# A helical minibinder against a DUF1273 domain-containing protein

The binder covered a surface of the target, a DUF1273 domain-containing protein, where helices meet loops and where aliphatic and aromatic side chains lie among charged, mostly acidic ones. All structures and binding outcomes described here were computed, and none was measured.

Target sequence: MKICVTGHRPNKMYGYDIYNRQWSELKNKFKELLVENICDEAITGMALGVDTVFALAVLELKEEWYDIKLHCAIPCKNHSCKWIKESVDLYNDILSKADTVKLVSDEEYKPWLMQKRNEYMVDLADKVIAVWDGSKGGTGNCVRYAGKCGKEIIRIVP

Starting binder, 72 residues: NSFKRKQKYYLSLHRQLQVLKRMKEANPGNKKIRKAISKQEEKIGKQYKKALKIVRRMNKRRKAAKKRHKHQ

Predicted complex (target, then binder):
Amino acid sequence: MKICVTGHRPNKMYGYDIYNRQWSELKNKFKELLVENICDEAITGMALGVDTVFALAVLELKEEWYDIKLHCAIPCKNHSCKWIKESVDLYNDILSKADTVKLVSDEEYKPWLMQKRNEYMVDLADKVIAVWDGSKGGTGNCVRYAGKCGKEIIRIVP
Amino acid sequence: NSFKRKQKYYLSLHRQLQVLKRMKEANPGNKKIRKAISKQEEKIGKQYKKALKIVRRMNKRRKAAKKRHKHQ
Repeated sequence: MKICVTGHRPNKMYGYDIYNRQWSELKNKFKELLVENICDEAITGMALGVDTVFALAVLELKEEWYDIKLHCAIPCKNHSCKWIKESVDLYNDILSKADTVKLVSDEEYKPWLMQKRNEYMVDLADKVIAVWDGSKGGTGNCVRYAGKCGKEIIRIVP
Repeated sequence: NSFKRKQKYYLSLHRQLQVLKRMKEANPGNKKIRKAISKQEEKIGKQYKKALKIVRRMNKRRKAAKKRHKHQ
């Protein structure tokens, strides 16, 4: 069972303190869903916010007797280049602990590479966890693509 | 059904490991209690790894069978 995640960035969610109570509650919800759905490989795009918290949930499960793989799908070569140092350090730390890292496009940032990465993840996954308020944007585009592919979608409303 | 029974057992072991984790966190300075909890964690953890392998294998087979049936 392979499960990928899609969801909002910090400004649309619980802010940039990824360890606050609301983010911690979402992390625990991800752990529960992964165990309940018998996930063996979890797939994240490593964007700030939801994607990062999902990766942290997987790394915690690896420490708690749950045998799970983390697959990171990176959209482009300079994905984290504009992020603050703390976010870059966490990003690199997570990547160093991942089982696999895929660079989906061997190019520098272009807007459409985010959706190309999302489509790669959805194609690979059996189910999609979507943290989505219903608004238009990258998360909505990913959810629509998952629906077209006939993938089961587990929605969490923030 | 056999899959649902195996899944219930697997999830019960997961819950037991979560309880043991919380008990260990509640006793940070008590070496005797923490050692006893760690021994039980290892025992349940071994059962949990076996149960997890079984439910994953069964789920993979169920998914493959469902895919073949859809083409009939």

The target's helices contributed Lys31, Glu32, Val35, Glu36, Glu60 and Leu61 to the site, and its loops contributed Met1, Ile38 to Asp40, Glu64 to Asp67, and Asp126. The binder faced them with two helices. A script chose the substitutions, all in the binder, and each variant was compared with the template, meaning the best design up to that point.

## 1. Tyrosine 48 to phenylalanine

Changing tyrosine 48 to phenylalanine in the second helix improved the modelled interface, and the variant became the template. Both rings packed against target Trp65 and Tyr66, so losing the hydroxyl may have suited a nonpolar setting. Elsewhere, binder Leu11 gained contact with target Glu36, and binder Lys21 formed a salt bridge to target Glu60.

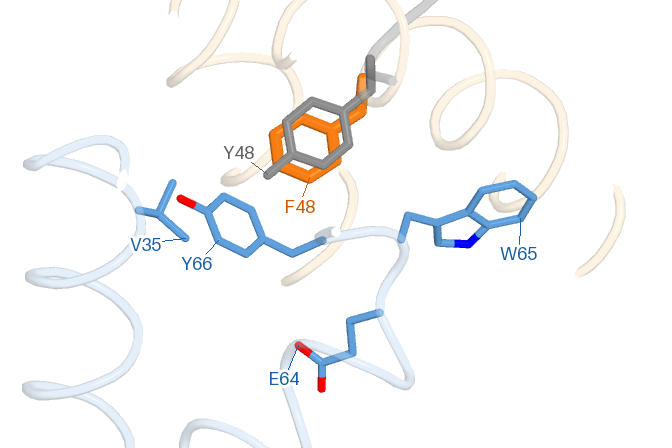
Tyrosine 48 to phenylalanine, with the old side chain in gray, the new one in orange, and target Val35, Glu64, Trp65 and Tyr66 in blue. In every panel, a dashed line is a polar contact in that particular model; the text goes by what most predictions agree on, which may be fewer bonds.

## 2. Histidine 14 to phenylalanine and lysine 63 to arginine

This variant combined histidine 14 to phenylalanine in the first helix with lysine 63 to arginine in the second. It came out ahead in the prediction, and both substitutions were kept.

His14 had touched only target Val35, whereas the more hydrophobic Phe14 also reached Lys31, Glu32 and Leu61. Arg63 preserved the lysine's salt bridge to target Asp126 and packed against Met1 instead of Asp126. Either substitution, or both, could have produced the gain.

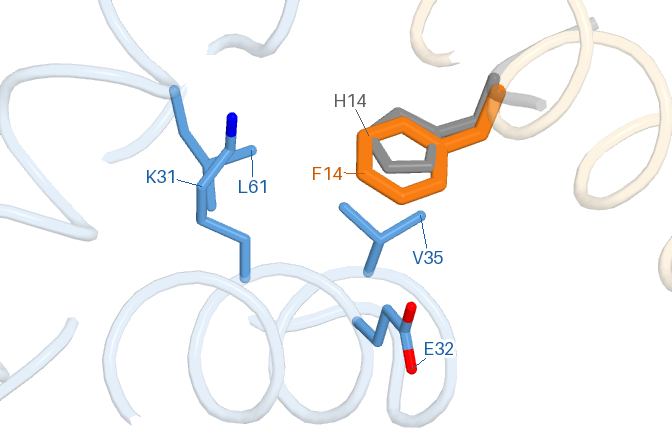
Histidine 14 to phenylalanine, beside target Lys31, Glu32, Val35 and Leu61.

## 3. Phenylalanine 48 to glutamine

With phenylalanine 48 changed to glutamine, the variant scored far below the template and was dropped. The ring had lain against target Trp65 and Tyr66, but the glutamine only grazed them and Glu64. Binder Leu17 also lost contact with Trp65. A flexible polar amide was probably a poor replacement for a flat aromatic face.

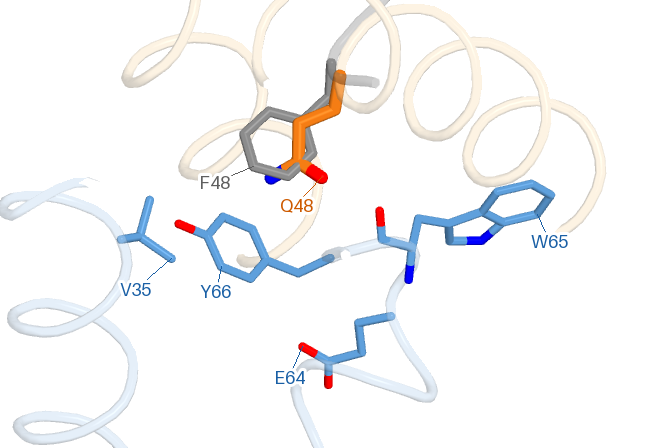
Phenylalanine 48 to glutamine, near target Val35, Glu64, Trp65 and Tyr66.

## 4. Arginine 56 to glutamate

Substituting arginine 56 to glutamate in the second helix made binding far less likely, by the model, and the template stood. Arg56 had packed against target Ile38, Asp40 and Asp67, hydrogen-bonded to the backbone of Cys39 and Asp67, and formed a salt bridge with Asp67. The variant could not be placed reliably on the target. Repulsion between the glutamate and those aspartates was a plausible cause.

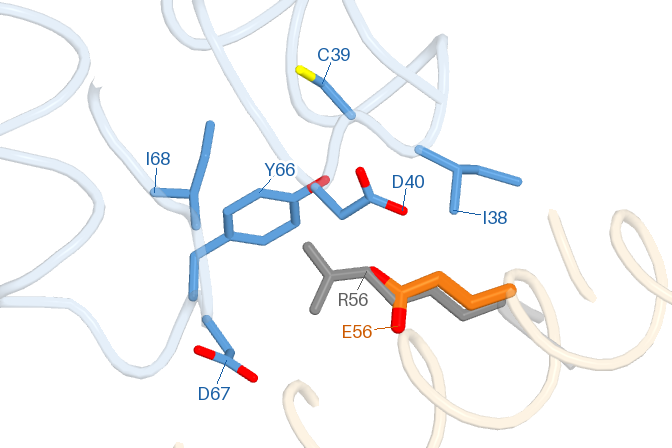
Arginine 56 to glutamate, laid onto the template's pose near target Ile38, Cys39, Asp40 and Asp67.

## 5. Phenylalanine 14 to tryptophan

The change of phenylalanine 14 to tryptophan left the prediction about level and was not adopted. The larger ring kept target Val35 and Leu61 but exchanged Lys31 and Glu32 for Glu64, while binder Gln18 lost its hydrogen bond to target Lys31. Either ring apparently covered the hydrophobic pair adequately.

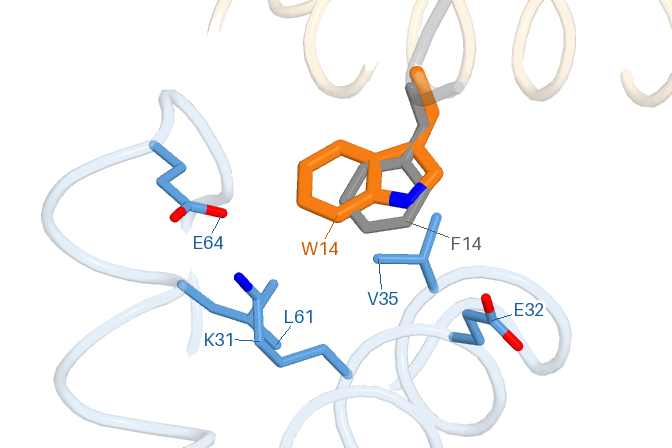
Phenylalanine 14 to tryptophan, with target Lys31, Glu32, Val35, Leu61 and Glu64.

## 6. Arginine 56 to histidine

The variant carrying arginine 56 to histidine scored about even with the template, which was retained. Histidine gave up the arginine's backbone hydrogen bonds and its salt bridge to target Asp67, but still touched Ile38 and hydrogen-bonded to Asp40. Binder Arg15 gained a salt bridge to target Glu32 and binder Phe48 reached target Val35, while binder Tyr10 stopped packing against target Tyr66. Set beside the glutamate result, this suggested that a hydrogen-bond donor without negative charge could suffice.

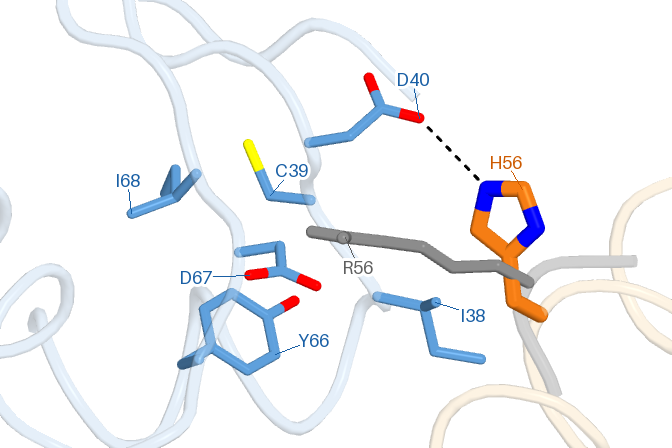
Arginine 56 to histidine, beside target Ile38, Cys39, Asp40 and Asp67.

## 7. Leucine 52 to phenylalanine

Changing leucine 52 to phenylalanine in the second helix gave a design superior by the score, and it became the template. Leucine had touched target Tyr66 and Asp67, and the ring extended to Ile38 and Asp40 as well. Binder Tyr10 gained a hydrogen bond to target Tyr66 and binder Phe48 met target Val35, although binder Arg56 lost its backbone hydrogen bonds. With several contacts shifting together, the gain could not be assigned to the ring's packing alone.

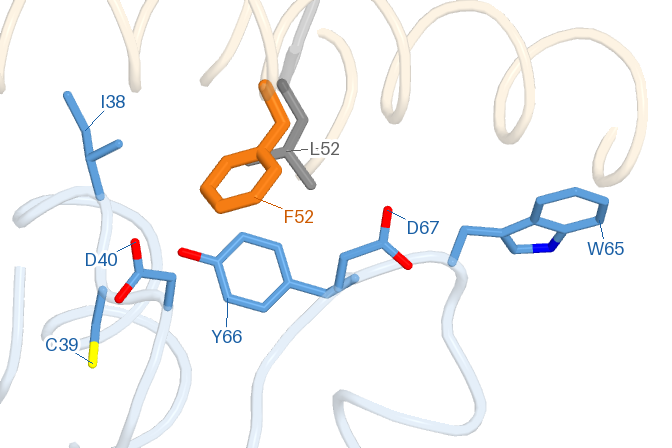
Leucine 52 to phenylalanine, among target Ile38, Asp40, Tyr66 and Asp67.

## 8. Arginine 56 to histidine

On the new template, arginine 56 to histidine again made little difference to predicted binding and was not kept. The arginine now formed its salt bridge with target Asp40. Histidine replaced this with a hydrogen bond and added contact with Ile38, while binder Phe52 lost touch with target Asp40. The position did not seem to require a salt bridge.

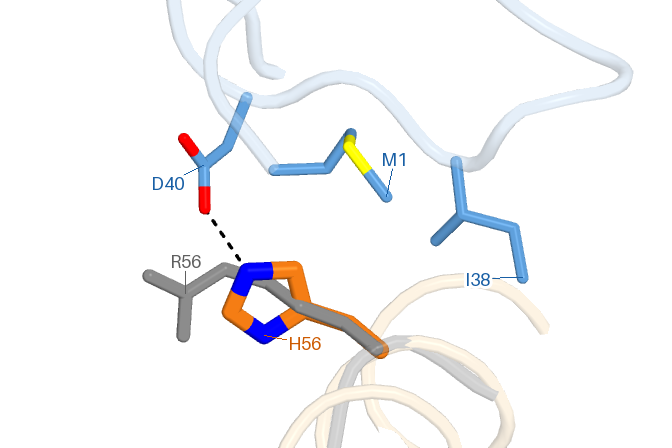
Arginine 56 to histidine, with target Met1, Ile38 and Asp40.

## 9. Glutamate 41 to glutamine

Substituting glutamate 41 to glutamine in the second helix neither improved nor weakened the modelled interface appreciably, so the template stayed. Glu41 had only brushed target Trp65. Gln41 packed against it, but binder Glu42 ceased to, so one contact may simply have replaced another.

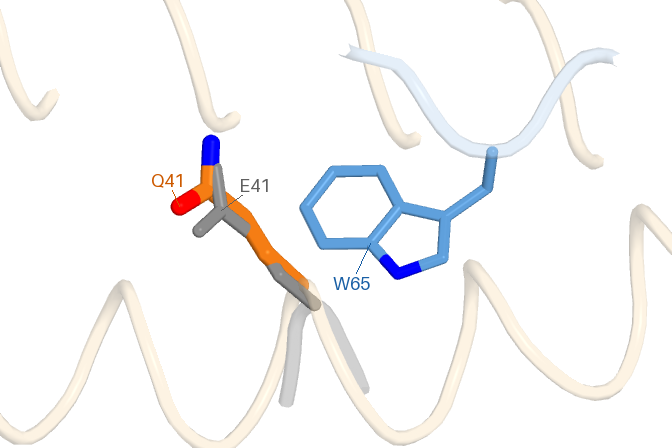
Glutamate 41 to glutamine, next to target Trp65.

## 10. Phenylalanine 52 to alanine

With phenylalanine 52 changed to alanine, the variant roughly tied with the template and was not carried forward. Alanine made no stable contact with the target, giving up Ile38, Asp40, Tyr66 and Asp67. Binder Arg56 regained its hydrogen bond to the target's Asp67 backbone, binder Arg15 paired with target Glu32, and binder Glu41 replaced Glu42 against target Trp65. These shifts may have compensated, but packing at position 52 could not explain why phenylalanine beat leucine yet only matched alanine.

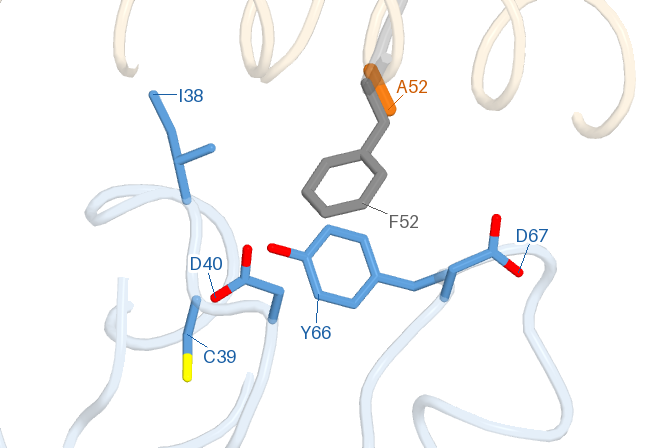
Phenylalanine 52 to alanine, near target Ile38, Asp40, Tyr66 and Asp67.

## 11. Lysine 4 to methionine

After the change of lysine 4 to methionine in the first helix, the modelled interface deteriorated sharply, and the variant was discarded. Neither residue made lasting contact with the target. Farther away, binder Phe48 lost target Val35 and binder Phe52 lost target Asp40. Removing a positive charge might have reduced attraction to the acidic surface, but the contacts did not account for so large a drop.

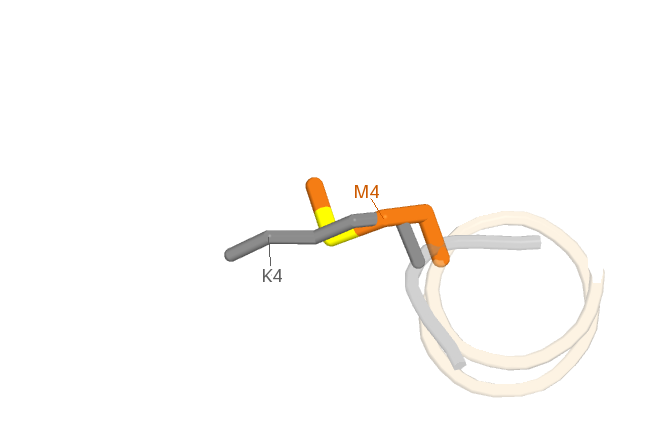
Lysine 4 to methionine, with no target residue close enough to be drawn.

## 12. Glutamine 7 to lysine and glutamate 41 to glutamine

Pairing glutamine 7 to lysine in the first helix with glutamate 41 to glutamine gave about the template's score, and neither was kept. Lys7 retained the glutamine's hydrogen bond to the backbone of target Glu36, and added a salt bridge to that residue and packing against it and Ile38. Gln41 again rested on target Trp65. Since Gln41 alone had been neutral, the lysine probably added little, perhaps because exposed salt bridges compete with water.

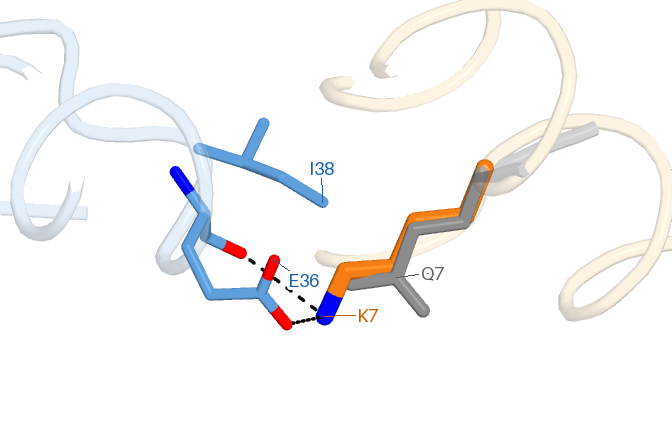
Glutamine 7 to lysine, beside target Glu36 and Ile38.

## 13. Leucine 17 to proline and phenylalanine 48 to lysine

The variant with leucine 17 to proline and phenylalanine 48 to lysine fell far behind in the prediction and was dropped. It yielded no trustworthy binding pose. Leu17 had only skimmed target Glu64 and Trp65, but proline could have distorted the first helix. Lysine replaced a ring that had packed against target Val35, Trp65 and Tyr66 with a charged chain. Either substitution could have been responsible.

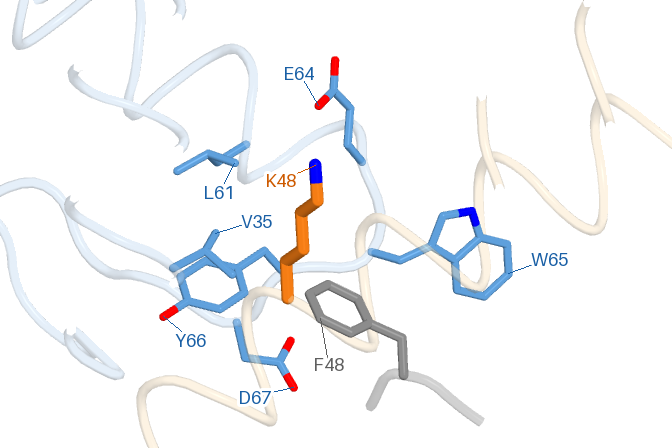
Phenylalanine 48 to lysine, laid onto the template's pose near target Val35, Trp65 and Tyr66.

## 14. Asparagine 59 to glutamine

Changing asparagine 59 to glutamine in the second helix left the score essentially unmoved, and the asparagine stayed. Both residues touched target Ile38, and the longer glutamine also reached Met1 and hydrogen-bonded to the backbone of Asn37. These additions brought no evident predicted benefit.

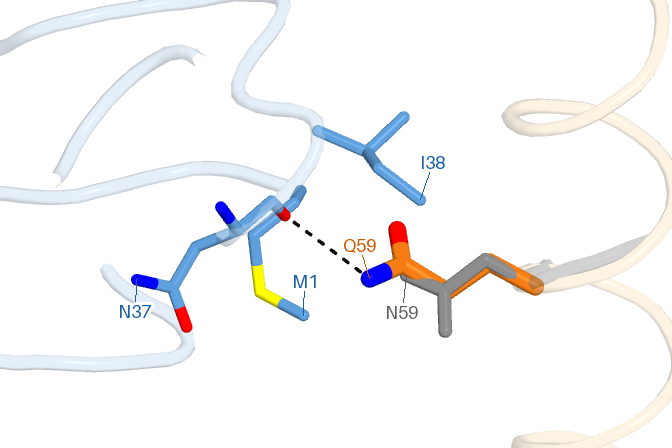
Asparagine 59 to glutamine, with target Met1, Asn37 and Ile38.

## 15. Glutamine 18 to glutamate

Substituting glutamine 18 to glutamate in the first helix was inferior by the score, so the template remained. Gln18 had hydrogen-bonded to both target Lys31 and Glu64. Glutamate formed a salt bridge with Lys31 but brought its negative charge close to Glu64. An amide, which both donates and accepts hydrogen bonds, probably suited these oppositely charged neighbors better.

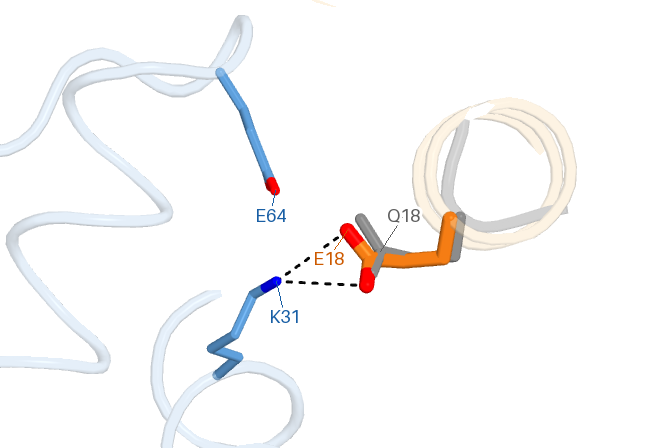
Glutamine 18 to glutamate, near target Lys31 and Glu64.

## 16. Arginine 63 to asparagine

The variant with arginine 63 to asparagine was less likely to bind, by the model, and was set aside. Arginine had packed against target Met1 and Asp126 and formed a salt bridge with the latter. The short, neutral asparagine made only glancing contact with Met1, suggesting that reach, positive charge or both mattered here.

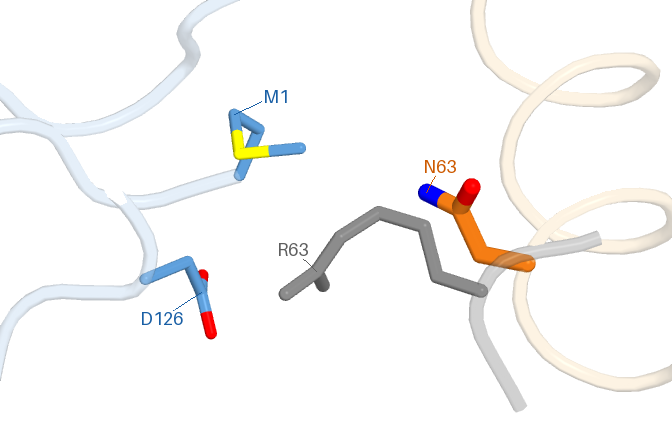
Arginine 63 to asparagine, beside target Met1 and Asp126.

## 17. Leucine 11 to proline and arginine 56 to aspartate

Together, leucine 11 to proline and arginine 56 to aspartate scored far below the template, and neither was kept. The model found no dependable placement for this variant. Leu11 had packed against target Val35 and Glu36, and proline, lacking a backbone amide hydrogen, could have disrupted the first helix. Aspartate put a negative charge where arginine had paired with target Asp40. This echoed the glutamate result, though the two effects could not be separated.

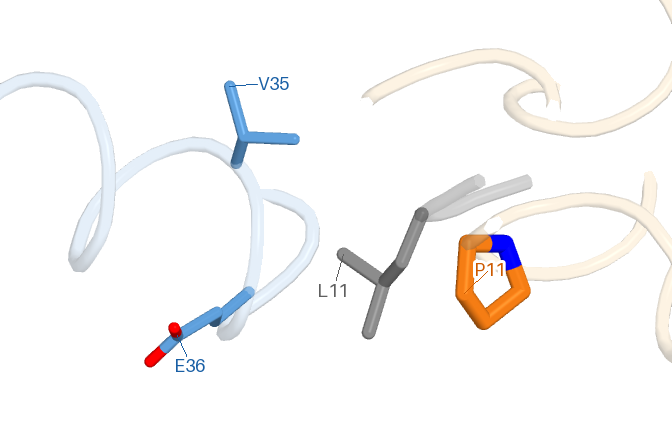
Leucine 11 to proline, laid onto the template's pose next to target Val35 and Glu36.

## 18. Tyrosine 10 to tryptophan

Changing tyrosine 10 to tryptophan in the first helix put the variant far behind in the prediction, and it was rejected. Tyr10 had packed against target Val35 and Tyr66, hydrogen-bonding to Tyr66 and to the Val35 backbone. Tryptophan touched Val35 and Ile38 but lost both bonds and the Tyr66 contact. Binder Leu11 also lost target Val35, and binder Phe52 lost target Asp40 and Asp67. The bulkier ring, with no hydroxyl, probably unsettled the surrounding fit.

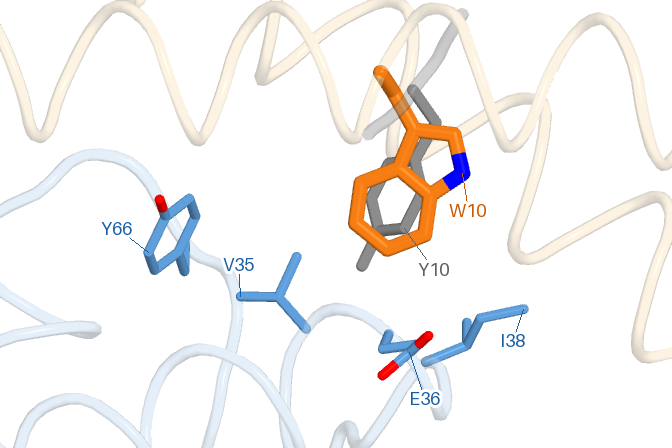
Tyrosine 10 to tryptophan, among target Val35, Glu36, Ile38 and Tyr66.

## The final design

The best design was variant 7, which carried Phe14, Phe48, Phe52 and Arg63. It scored far above the starting binder, and its interface was predicted with confidence.

Final binder: NSFKRKQKYYLSLFRQLQVLKRMKEANPGNKKIRKAISKQEEKIGKQFKKAFKIVRRMNKRRRAAKKRHKHQ

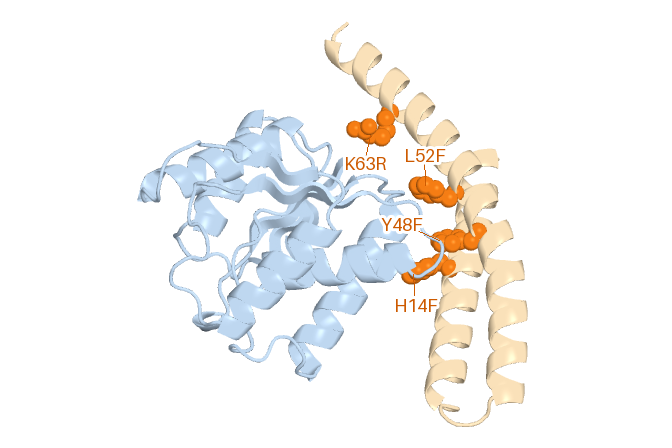
The final complex, with the target in pale blue, the binder in pale orange, and side chains that differ from the start as orange spheres.

## What the predictions favored at this site

The predictions favored aromatic packing over target Val35, Leu61, Trp65 and Tyr66. Binder position 48 did best with phenylalanine, and position 10 with tyrosine, which supplied hydrogen bonds as well as packing. Position 14 accepted phenylalanine or tryptophan. At position 52 phenylalanine was preferred to leucine, but alanine did about as well, so the ring appeared dispensable.

Around that core, the model favored arginine or histidine at binder position 56, facing target Asp40, and a long basic side chain at 63, facing target Asp126. It preferred glutamine to glutamate at binder position 18, between target Lys31 and Glu64. Extra contacts from binder positions 7, 41 and 59 brought no clear gain.

The predictions argued against acidic residues at binder positions 18 and 56, polar or charged replacements for the ring at 48, tryptophan at 10, and shortening 63 to asparagine. Prolines in the first helix were suspect, although they were tested only alongside other substitutions. The model also favored keeping binder Lys4, even though it made no lasting contact with the target.